# Reading a nanobody interface with a bacterial PIN domain protein

The target is a bacterial PIN domain-containing protein.

Target sequence: MKIVFDTNIVLDVLLKREPFAGVAINLFTAVEQNVIRGFLCATTITTIDYLVAKAKDRHLAKQATNHLLQLFDIAEVNHTILKTAVNSDFNDFEDAVLYQAGCYAAVDGFVTRNVKDFKKAELPIYNPDELWAIVQVTP

Starting nanobody, numbered sequentially along the chain: QLQLVESGGGLVQAGGSMRLSCAASRNVNYYEVGWHRQAPGKQRELVAKINRGSTDYADSVKGRFTISRDNTKNTVYLQMNSLKVEDTAVYYCAALIRFLDEYYWGQGTQVTVSS

Co-folded model of the target and the binder:
């Protein structure tokens, strides 16, 4: 099962943001164990690198980025994806790009705390607790 | 947060057996879970670990100790056989968060082996 992780889920793990961090860490562990195949949009990688460098330092940002690249596959962003995203019905351009990149990568769904922002999505959008429930019943 | 609670410790005679339990507050099937021990005045050491399809043991306990898990109860066990006085320690359950290189730790359970 191929799942795109929203940038905020990654931040929940890295910043240990409660009450969300526990389930987000569980989902990361499921990716690490190959129970689900996790994807990050390419824009998520650049955003995380920037935020960690700004909040901490360049060294920690490089380390976090390398760890994410080892753990996740990347949903690429190209001209077609950007053009489709800018013309979509999504309110947030970053969410539109993430959604279109996931569709182009032929993922099965997305995980986000803010399911309402993906109201126009045709693919499944899970909140973290819903995805974790699915993962726990998968052999 | 994931919570780990150890139980099953106590006093046992040398040559005896004991089973420790580590009850997790959530499913830990996808975590590497281990038992560590700390004898008085010594550093905490890994005793046994289990990760999905594999187990690993410290040389000092191979053939005597067995780690296992019951996924239906979110519980990891350490079966300790042929106990020796040098096995006397506080035993801790730990789950590894590999991405963060951090552990969730239990509170520990005392095991005392008398001769």
């Amino acid at each position: 099962m191929k799942i795109v992780f929203d940038t905020n889920i990654v931040l929940d793990v890295l910043l240990k943001r409660e009450p969300f961090a526990g389930v987000a860490i569980n989902l990361f562990t499921a990716v690490e164990q190959n129970v689900i195949r996790g994807f990050l949009c390419a824009t998520t990688i650049t955003t995380i690198d920037y935020l960690v460098a700004k909040a901490k330092d360049r060294h920690l940002a490089k380390q976090a980025t390398n760890h994410l690249l080892q753990l996740f596959d990347i949903a690429e962003v190209n001209h077609t994806i950007l053009k489709t995203a800018v013309n979509s019905d999504f309110n947030d351009f970053e969410d539109a790009v993430l959604y279109q990149a996931g569709c182009y990568a032929a993922v099965d769904g997305f995980v986000t705390r803010n399911v309402k922002d993906f109201k126009k999505a045709e693919l499944p959008i899970y909140n973290p607790d819903e995805l974790w429930a699915i993962v726990q019943v998968t052999p | 947060q994931l919570q780990l609670v150890e139980s099953g410790g106590g006093l046992v005679q040398a040559g005896g057996s004991m089973r420790l339990s580590c009850a997790a507050s959530r499913n830990v099937n996808y975590y590497e879970v281990g038992w560590h021990r700390q004898a008085p005045g010594k550093q905490r050491e890994l005793v046994a670990k289990i990760n999905r399809g594999s187990t690993d043991y410290a040389d000092s306990v191979k053939g005597r100790f067995t780690i296992s898990r019951d996924n239906t109860k979110n519980t990891v066990y350490l079966q300790m056989n042929s106990l020796k006085v040098e096995d006397t320690a506080v035993y801790y359950c730990a789950a590894l968060i590999r991405f963060l290189d951090e552990y969730y730790w239990g509170q520990g359970t005392q095991v005392t082996v008398s001769s």

Every structure and binding change here is a computational prediction, not a measurement.

## The loops around target Val13, Thr29 and Gln33

Round 1. Answer with up, down or flat: how does swapping the binder's Tyr31 to Asn affect predicted binding?

Prediction: Down. In the starting design, our parent sequence for now, this CDR1 tyrosine hydrogen-bonds to target Asn26 and rests against target Thr29. Asparagine can also form hydrogen bonds, but it is shorter and offers little nonpolar surface, which may be what Thr29 needs. The variant has no reliable bound structure to confirm this.

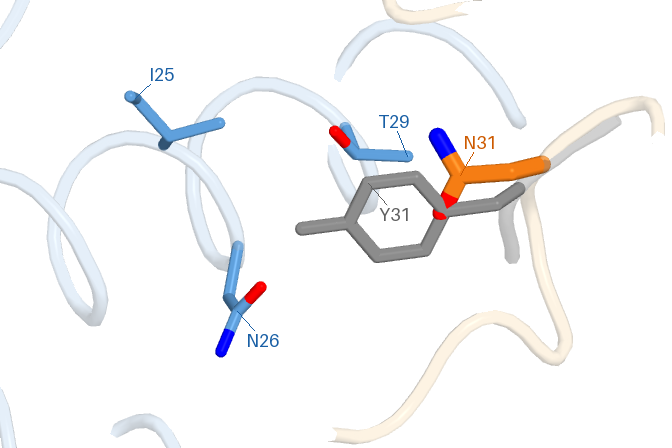
Tyr31 to Asn, with the old side chain gray, the new one orange, and target Ile25, Asn26 and Thr29 blue. Each close-up shows one of several predicted models, with close polar atoms joined by dashes; a bond that most other predictions lack is treated as absent in the text.

Round 2. If I swap the binder's Phe99 to Leu, does predicted binding go down?

Prediction: Yes, it drops. Phe99, in CDR3, sits among target Val13, Leu14, Phe28, His67, Leu68 and Leu71, a largely hydrophobic patch. Where the leucine variant would sit is uncertain, but the result suggests that a broad aromatic ring suits this patch better than a smaller, branched side chain.

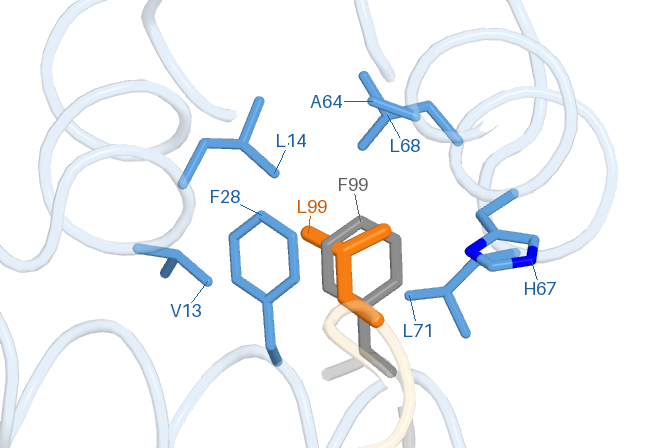
Phe99 to Leu, with target residues including Val13, Phe28, His67 and Leu71.

Round 3. I need a binder predicted to be at least as good as the parent sequence. Does swapping Tyr31 to Ile, Asn51 to Leu and Leu100 to Ile clear that bar?

Prediction: No, it falls short. Ile31 cannot make tyrosine's hydrogen bond to target Asn26, and Leu51, in CDR2, cannot make asparagine's to target Gln33. Ile100 reshapes a CDR3 side chain that touches target Val13. With the swaps combined and no dependable model of the complex, this round cannot single out a cause.

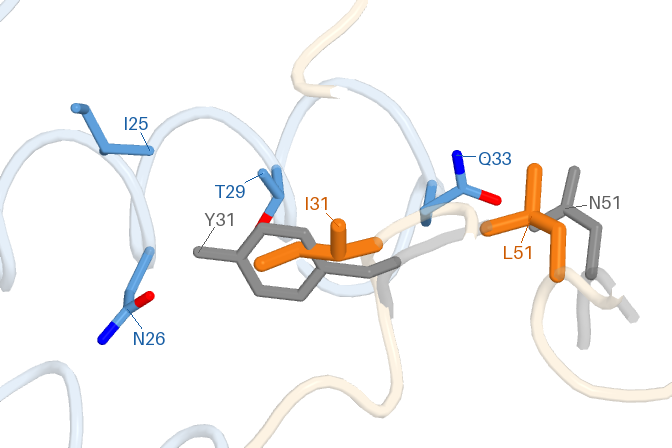
Tyr31 to Ile and Asn51 to Leu, with target Ile25, Asn26, Thr29 and Gln33.

Round 4. Which direction does the predicted affinity move with the binder's Leu100 to Ile alone?

Prediction: Downward. Leu100 lies against target Val13, while the variant cannot be placed with confidence. Isoleucine is similarly greasy but branches closer to the backbone, so shape is the likely problem. This swap could account for some of the loss in round 3.

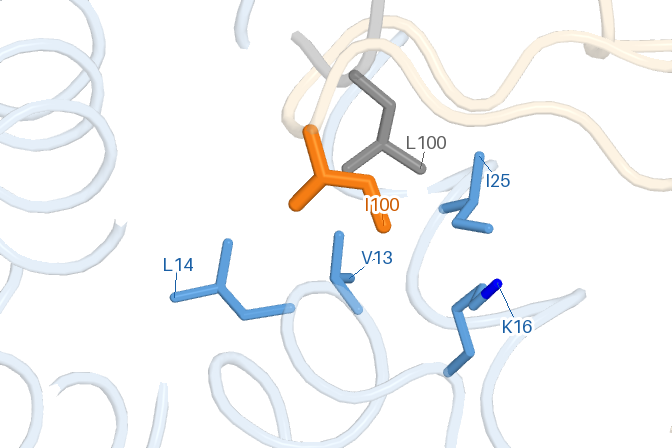
Leu100 to Ile, with target Val13, Leu14, Lys16 and Ile25.

Round 5. Before I order a binder with Tyr30 to Pro, Tyr31 to His and Arg98 to Asn, tell me: are they expected to hurt binding?

Prediction: Yes, binding suffers. The binder's Tyr30 nestles against target Gln33, Val35, Trp132 and Val135 and hydrogen-bonds to the backbone of Val135 and Thr138. Proline has neither its reach nor its hydroxyl. His31 offers target Thr29 a smaller ring, and Asn98 lacks the charge for CDR3's salt bridge with target Glu32. Any of these could matter, and the new contacts are unresolved.

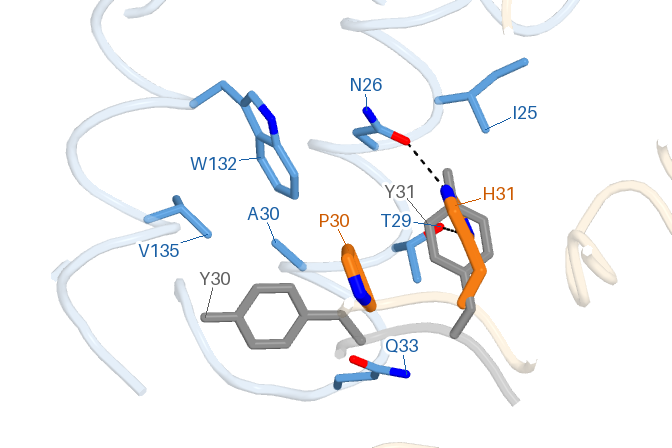
Tyr30 to Pro and Tyr31 to His, with target residues including Asn26, Thr29, Gln33 and Trp132.

Round 6. Up, down or flat: how do the binder swaps Arg52 to His, Phe99 to Tyr and Tyr104 to Leu affect predicted binding?

Prediction: Down. In the parent sequence, Arg52 of CDR2 leans on target Gln33 and hydrogen-bonds to its backbone, while Tyr104 of CDR3 only grazes target Ile25. Tyr99 would bring a hydroxyl into the hydrophobic patch, which can be costly without a bonding partner. That is only a possibility, since the swaps come together and yield no trustworthy structure.

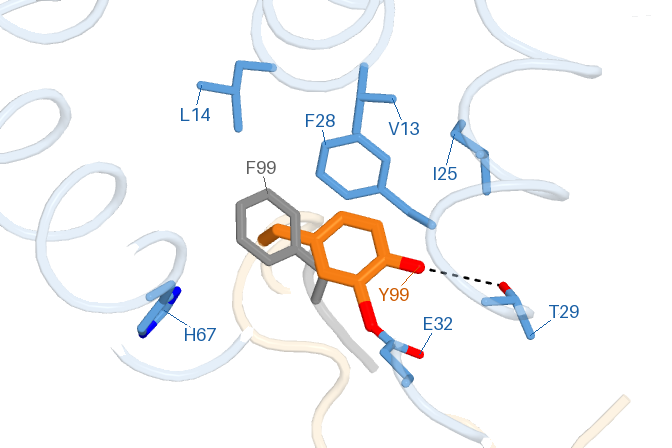
Phe99 to Tyr, with target residues including Val13, Phe28, Glu32 and His67.

## CDR1 and the target's C-terminal end

Round 7. If I swap the binder's Arg26 to Leu, Asn27 to Glu and Tyr30 to Thr, does predicted binding go down?

Prediction: Yes, it drops. Arg26 brushes target Gly22 and Asn26, and the binder's Asn27 touches target Gln136. Tyr30 is far more involved, and threonine is probably too short to replace it. Losing that ring is a plausible cause, though it is not isolated and the variant's placement is uncertain. The starting design remains the parent sequence.

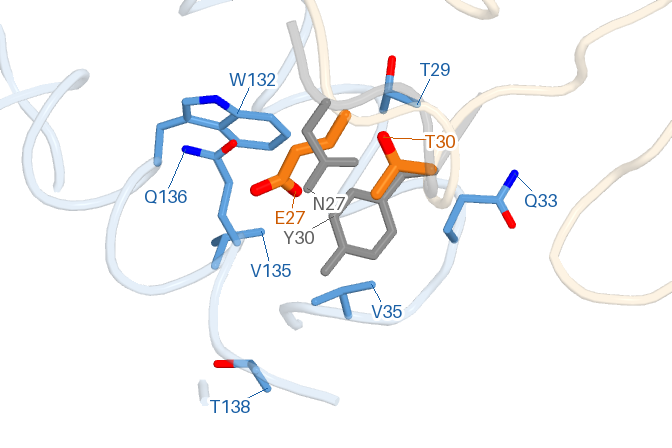
Tyr30 to Thr and Asn27 to Glu, overlaid on the parent's pose, with target residues including Gln33, Trp132, Val135 and Gln136.

Round 8. I need to match or beat the parent sequence in predicted binding. Does the binder's Asn29 to Gln clear that bar?

Prediction: Yes, and surpasses it by a wide margin. Asn29 has no consistent contact with the target, whereas glutamine, one methylene longer, just reaches target Gln136. Nearby, the binder's Asn27 gains a hydrogen bond from its backbone to target Asn26 and a contact with target Trp132, and Tyr30 meets target Ala30. Gln1 loses its hydrogen bond to target Glu18, and Arg98 its salt bridge with target Glu32.

So light a touch from Gln29 hardly explains so large a gain, and CDR1 as a whole may be settling better. This variant becomes the parent sequence.

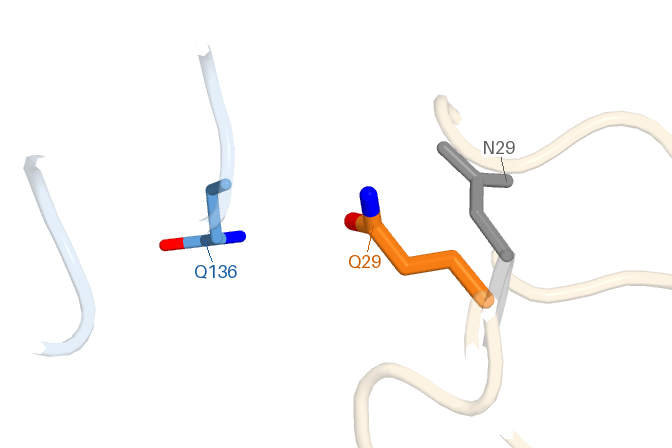
Asn29 to Gln, with target Gln136.

## The flanks of CDR3

Round 9. Which way does the computed affinity move with the binder's Leu96 to Tyr?

Prediction: Upward. Neither side chain steadily touches the target, and the neighboring Ile97 loses its contact with target Ile25, so the contacts do not explain the gain. Tyrosine may help support the loop's shape. Tyr96 joins Gln29 in the parent sequence.

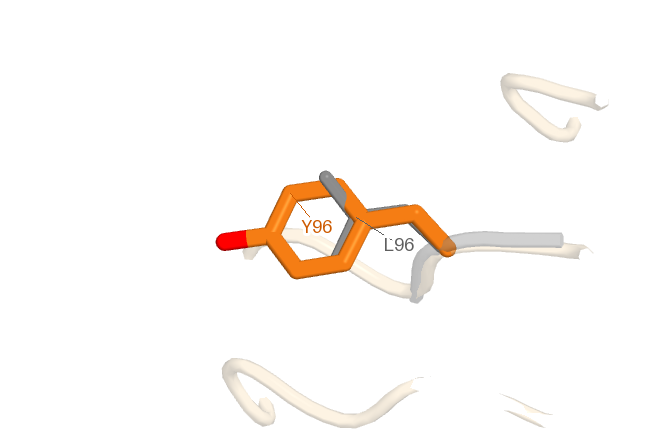
Leu96 to Tyr, with no target residue close enough to be drawn.

Round 10. Before I put the binder swap Glu102 to Lys on the order sheet, is it expected to hurt binding?

Prediction: Yes, binding suffers. Glu102 forms a salt bridge with target Lys16, and the swap puts two positive charges close together instead. The binder's Phe99 gains contact with target Thr29 but loses its backbone hydrogen bond to target His67, while Tyr30 slips off target Gln33 and Tyr31 off target Ile25. Repulsion replacing attraction is the simplest reading, and Glu102 stays.

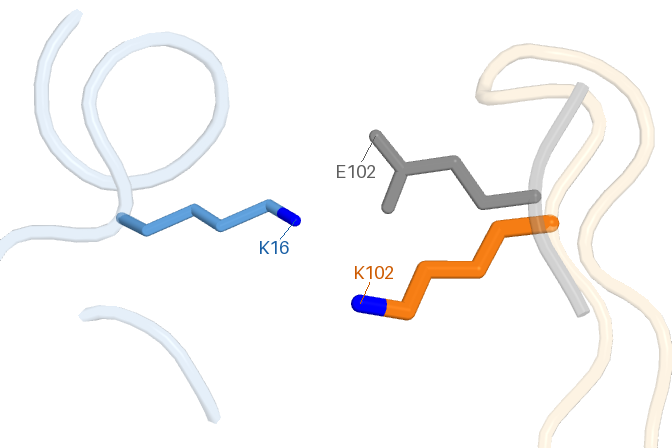
Glu102 to Lys, with target Lys16.

## The hydrogen bonds of CDR1 and CDR2

Round 11. Up, down or flat: what do the binder swaps Arg26 to Gln, Gln29 to Tyr and Tyr31 to Ser do to predicted binding?

Prediction: Down, and sharply. In the current parent sequence, Arg26 lies against target Gly22 and hydrogen-bonds to target Asn26. Gln29 now rests on target Gln136 and bonds to its backbone. Tyr31 covers target Ile25, Asn26 and Thr29, also bonding to Asn26. The variant has no credible bound arrangement, perhaps because so much of CDR1's grip changes at once, and it is set aside.

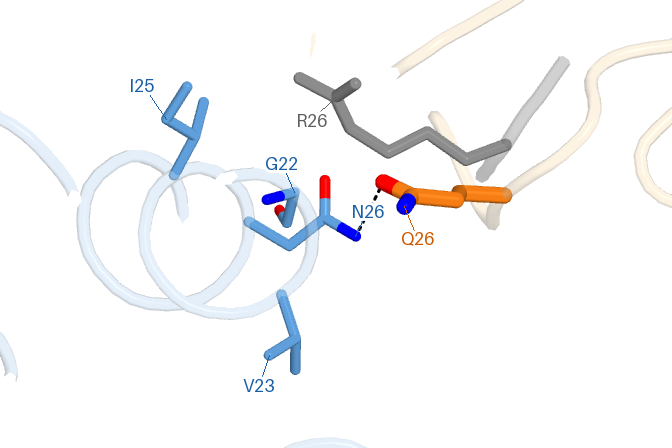
Arg26 to Gln, with target Gly22, Val23, Ile25 and Asn26.

Round 12. If I swap the binder's Arg52 to Tyr, does modelled binding go down?

Prediction: No, it holds about steady. Like arginine, tyrosine lies against target Gln33 and Val35 and hydrogen-bonds to the backbone of target Pro139. The bond to Gln33's backbone disappears, while the backbone of the binder's Tyr30 gains one to Gln33. A positive charge therefore seems dispensable here. With no clear gain, the parent sequence keeps Arg52.

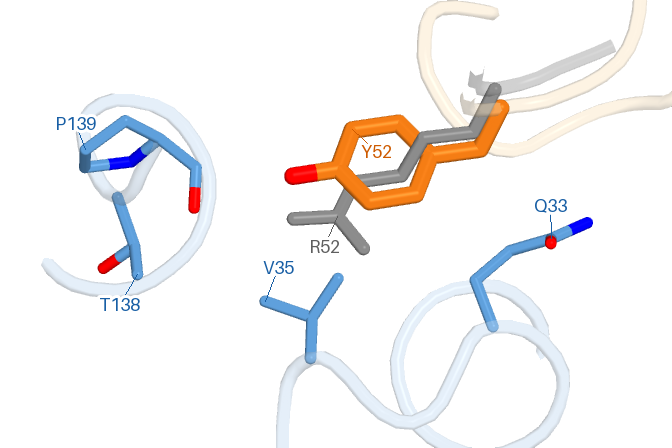
Arg52 to Tyr, with target Gln33, Val35, Thr138 and Pro139.

## Side-chain packing across the loops

Round 13. I need predicted binding at least as good as the current parent sequence, which carries Gln29 and Tyr96. Does its Leu100 to Ile variant clear that bar?

Prediction: No, it falls short. Leu100 touches target Val13, but Ile100 makes no lasting contact with the target. This agrees with round 4 and suggests that branching next to the backbone fits this part of CDR3 poorly.

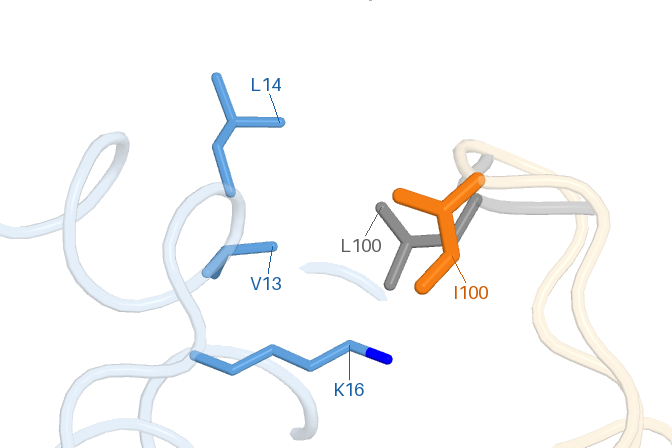
Leu100 to Ile, with target Val13, Leu14 and Lys16.

Round 14. Which direction does predicted affinity move with Phe99 to Leu in this parent sequence?

Prediction: Downward, by a lot. Phe99 presses against target Val13, Phe28 and Leu71, and its backbone hydrogen-bonds to target Glu32 and His67. Leucine keeps all of this except the Leu71 contact, and adds packing with target Leu14, His67 and Leu68. Its CDR3 neighbors gain contacts too. In CDR1, however, Asn27 loses its backbone bond to target Asn26, and Gln29 its packing against target Gln136.

Touching more residues need not mean a better fit. The ring may fill the patch more snugly, or hold the binder at an angle that suits CDR1. Phe99 stays.

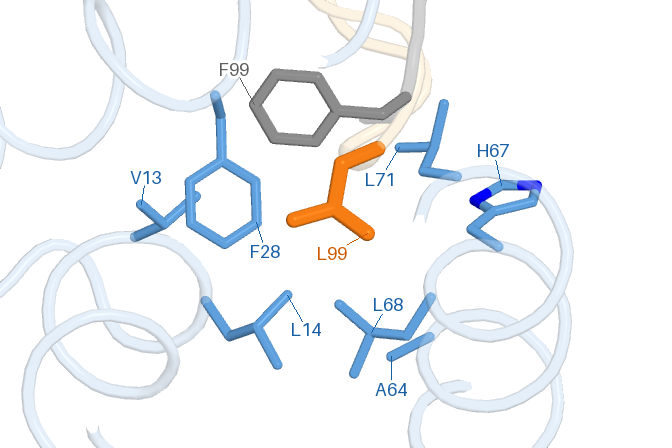
Phe99 to Leu, with target residues including Val13, Leu14, Phe28, Leu68 and Leu71.

Round 15. Before I order a binder with Tyr31 to Ile, Asn51 to Leu and Asp101 to Asn, tell me: are they expected to hurt binding?

Prediction: No, they actually help. Ile31 keeps only the contact with target Thr29, Leu51 trades a hydrogen bond to target Gln33 for packing against it, and CDR3 position 101 has no stable target contact before or after. The binder's Phe99 gains target Ile25 and Thr29. Asn27 loses its backbone bond to target Asn26, Arg52 leaves target Val35, and Leu100 leaves target Val13.

Nonpolar packing may outweigh the lost hydrogen bonds, or removing the charge at 101 may help. The same swaps at 31 and 51 appear in round 3, but with Ile100 and a different parent, so no single swap earns the credit. All three are kept.

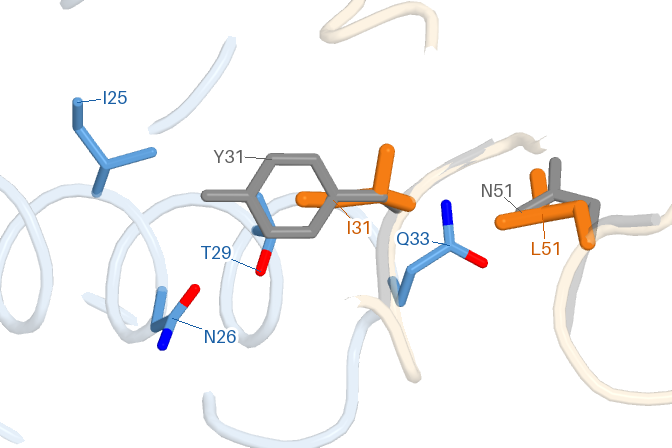
Tyr31 to Ile and Asn51 to Leu, with target Ile25, Asn26, Thr29 and Gln33.

## The whole interface

The round 15 variant is the best of the series and is predicted to bind far better than the start. It differs by Gln29, Ile31, Leu51, Tyr96 and Asn101, and its interface is modelled with confidence.

Final sequence: QLQLVESGGGLVQAGGSMRLSCAASRNVQYIEVGWHRQAPGKQRELVAKILRGSTDYADSVKGRFTISRDNTKNTVYLQMNSLKVEDTAVYYCAAYIRFLNEYYWGQGTQVTVSS

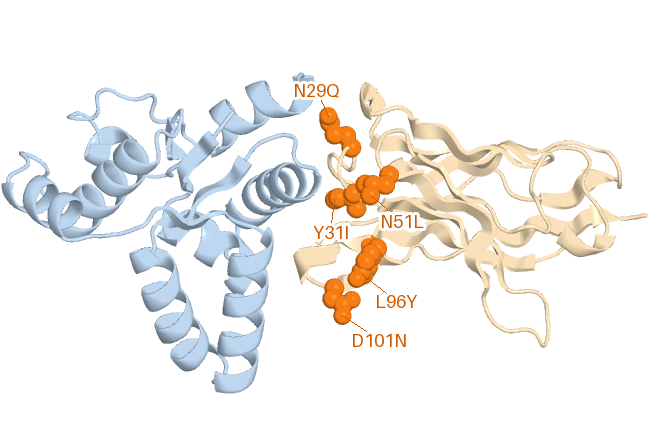
The final complex, with the target pale blue, the binder pale orange, and side chains that differ from the start as orange spheres.

The predictions favor two aromatic anchors on the binder. Phe99 occupies the patch around target Val13, Phe28 and Leu71. Tyr30 spans target Gln33, Trp132 and Val135, though its importance is inferred from contacts and combined swaps. Around them, the predictions favor glutamine at 29 beside target Gln136, leucine at 100, and a negative charge at 102, the last two meeting target Lys16 in the final model.

Tyrosine is favored at binder position 96 despite making no steady contact. Nonpolar Ile31 and Leu51 do well against target Thr29 and Gln33 when accompanied by Asn101, and position 52 accepts arginine or tyrosine. The swaps to avoid, each predicted to weaken binding on its own, are leucine at 99, isoleucine at 100, lysine at 102 and asparagine at 31.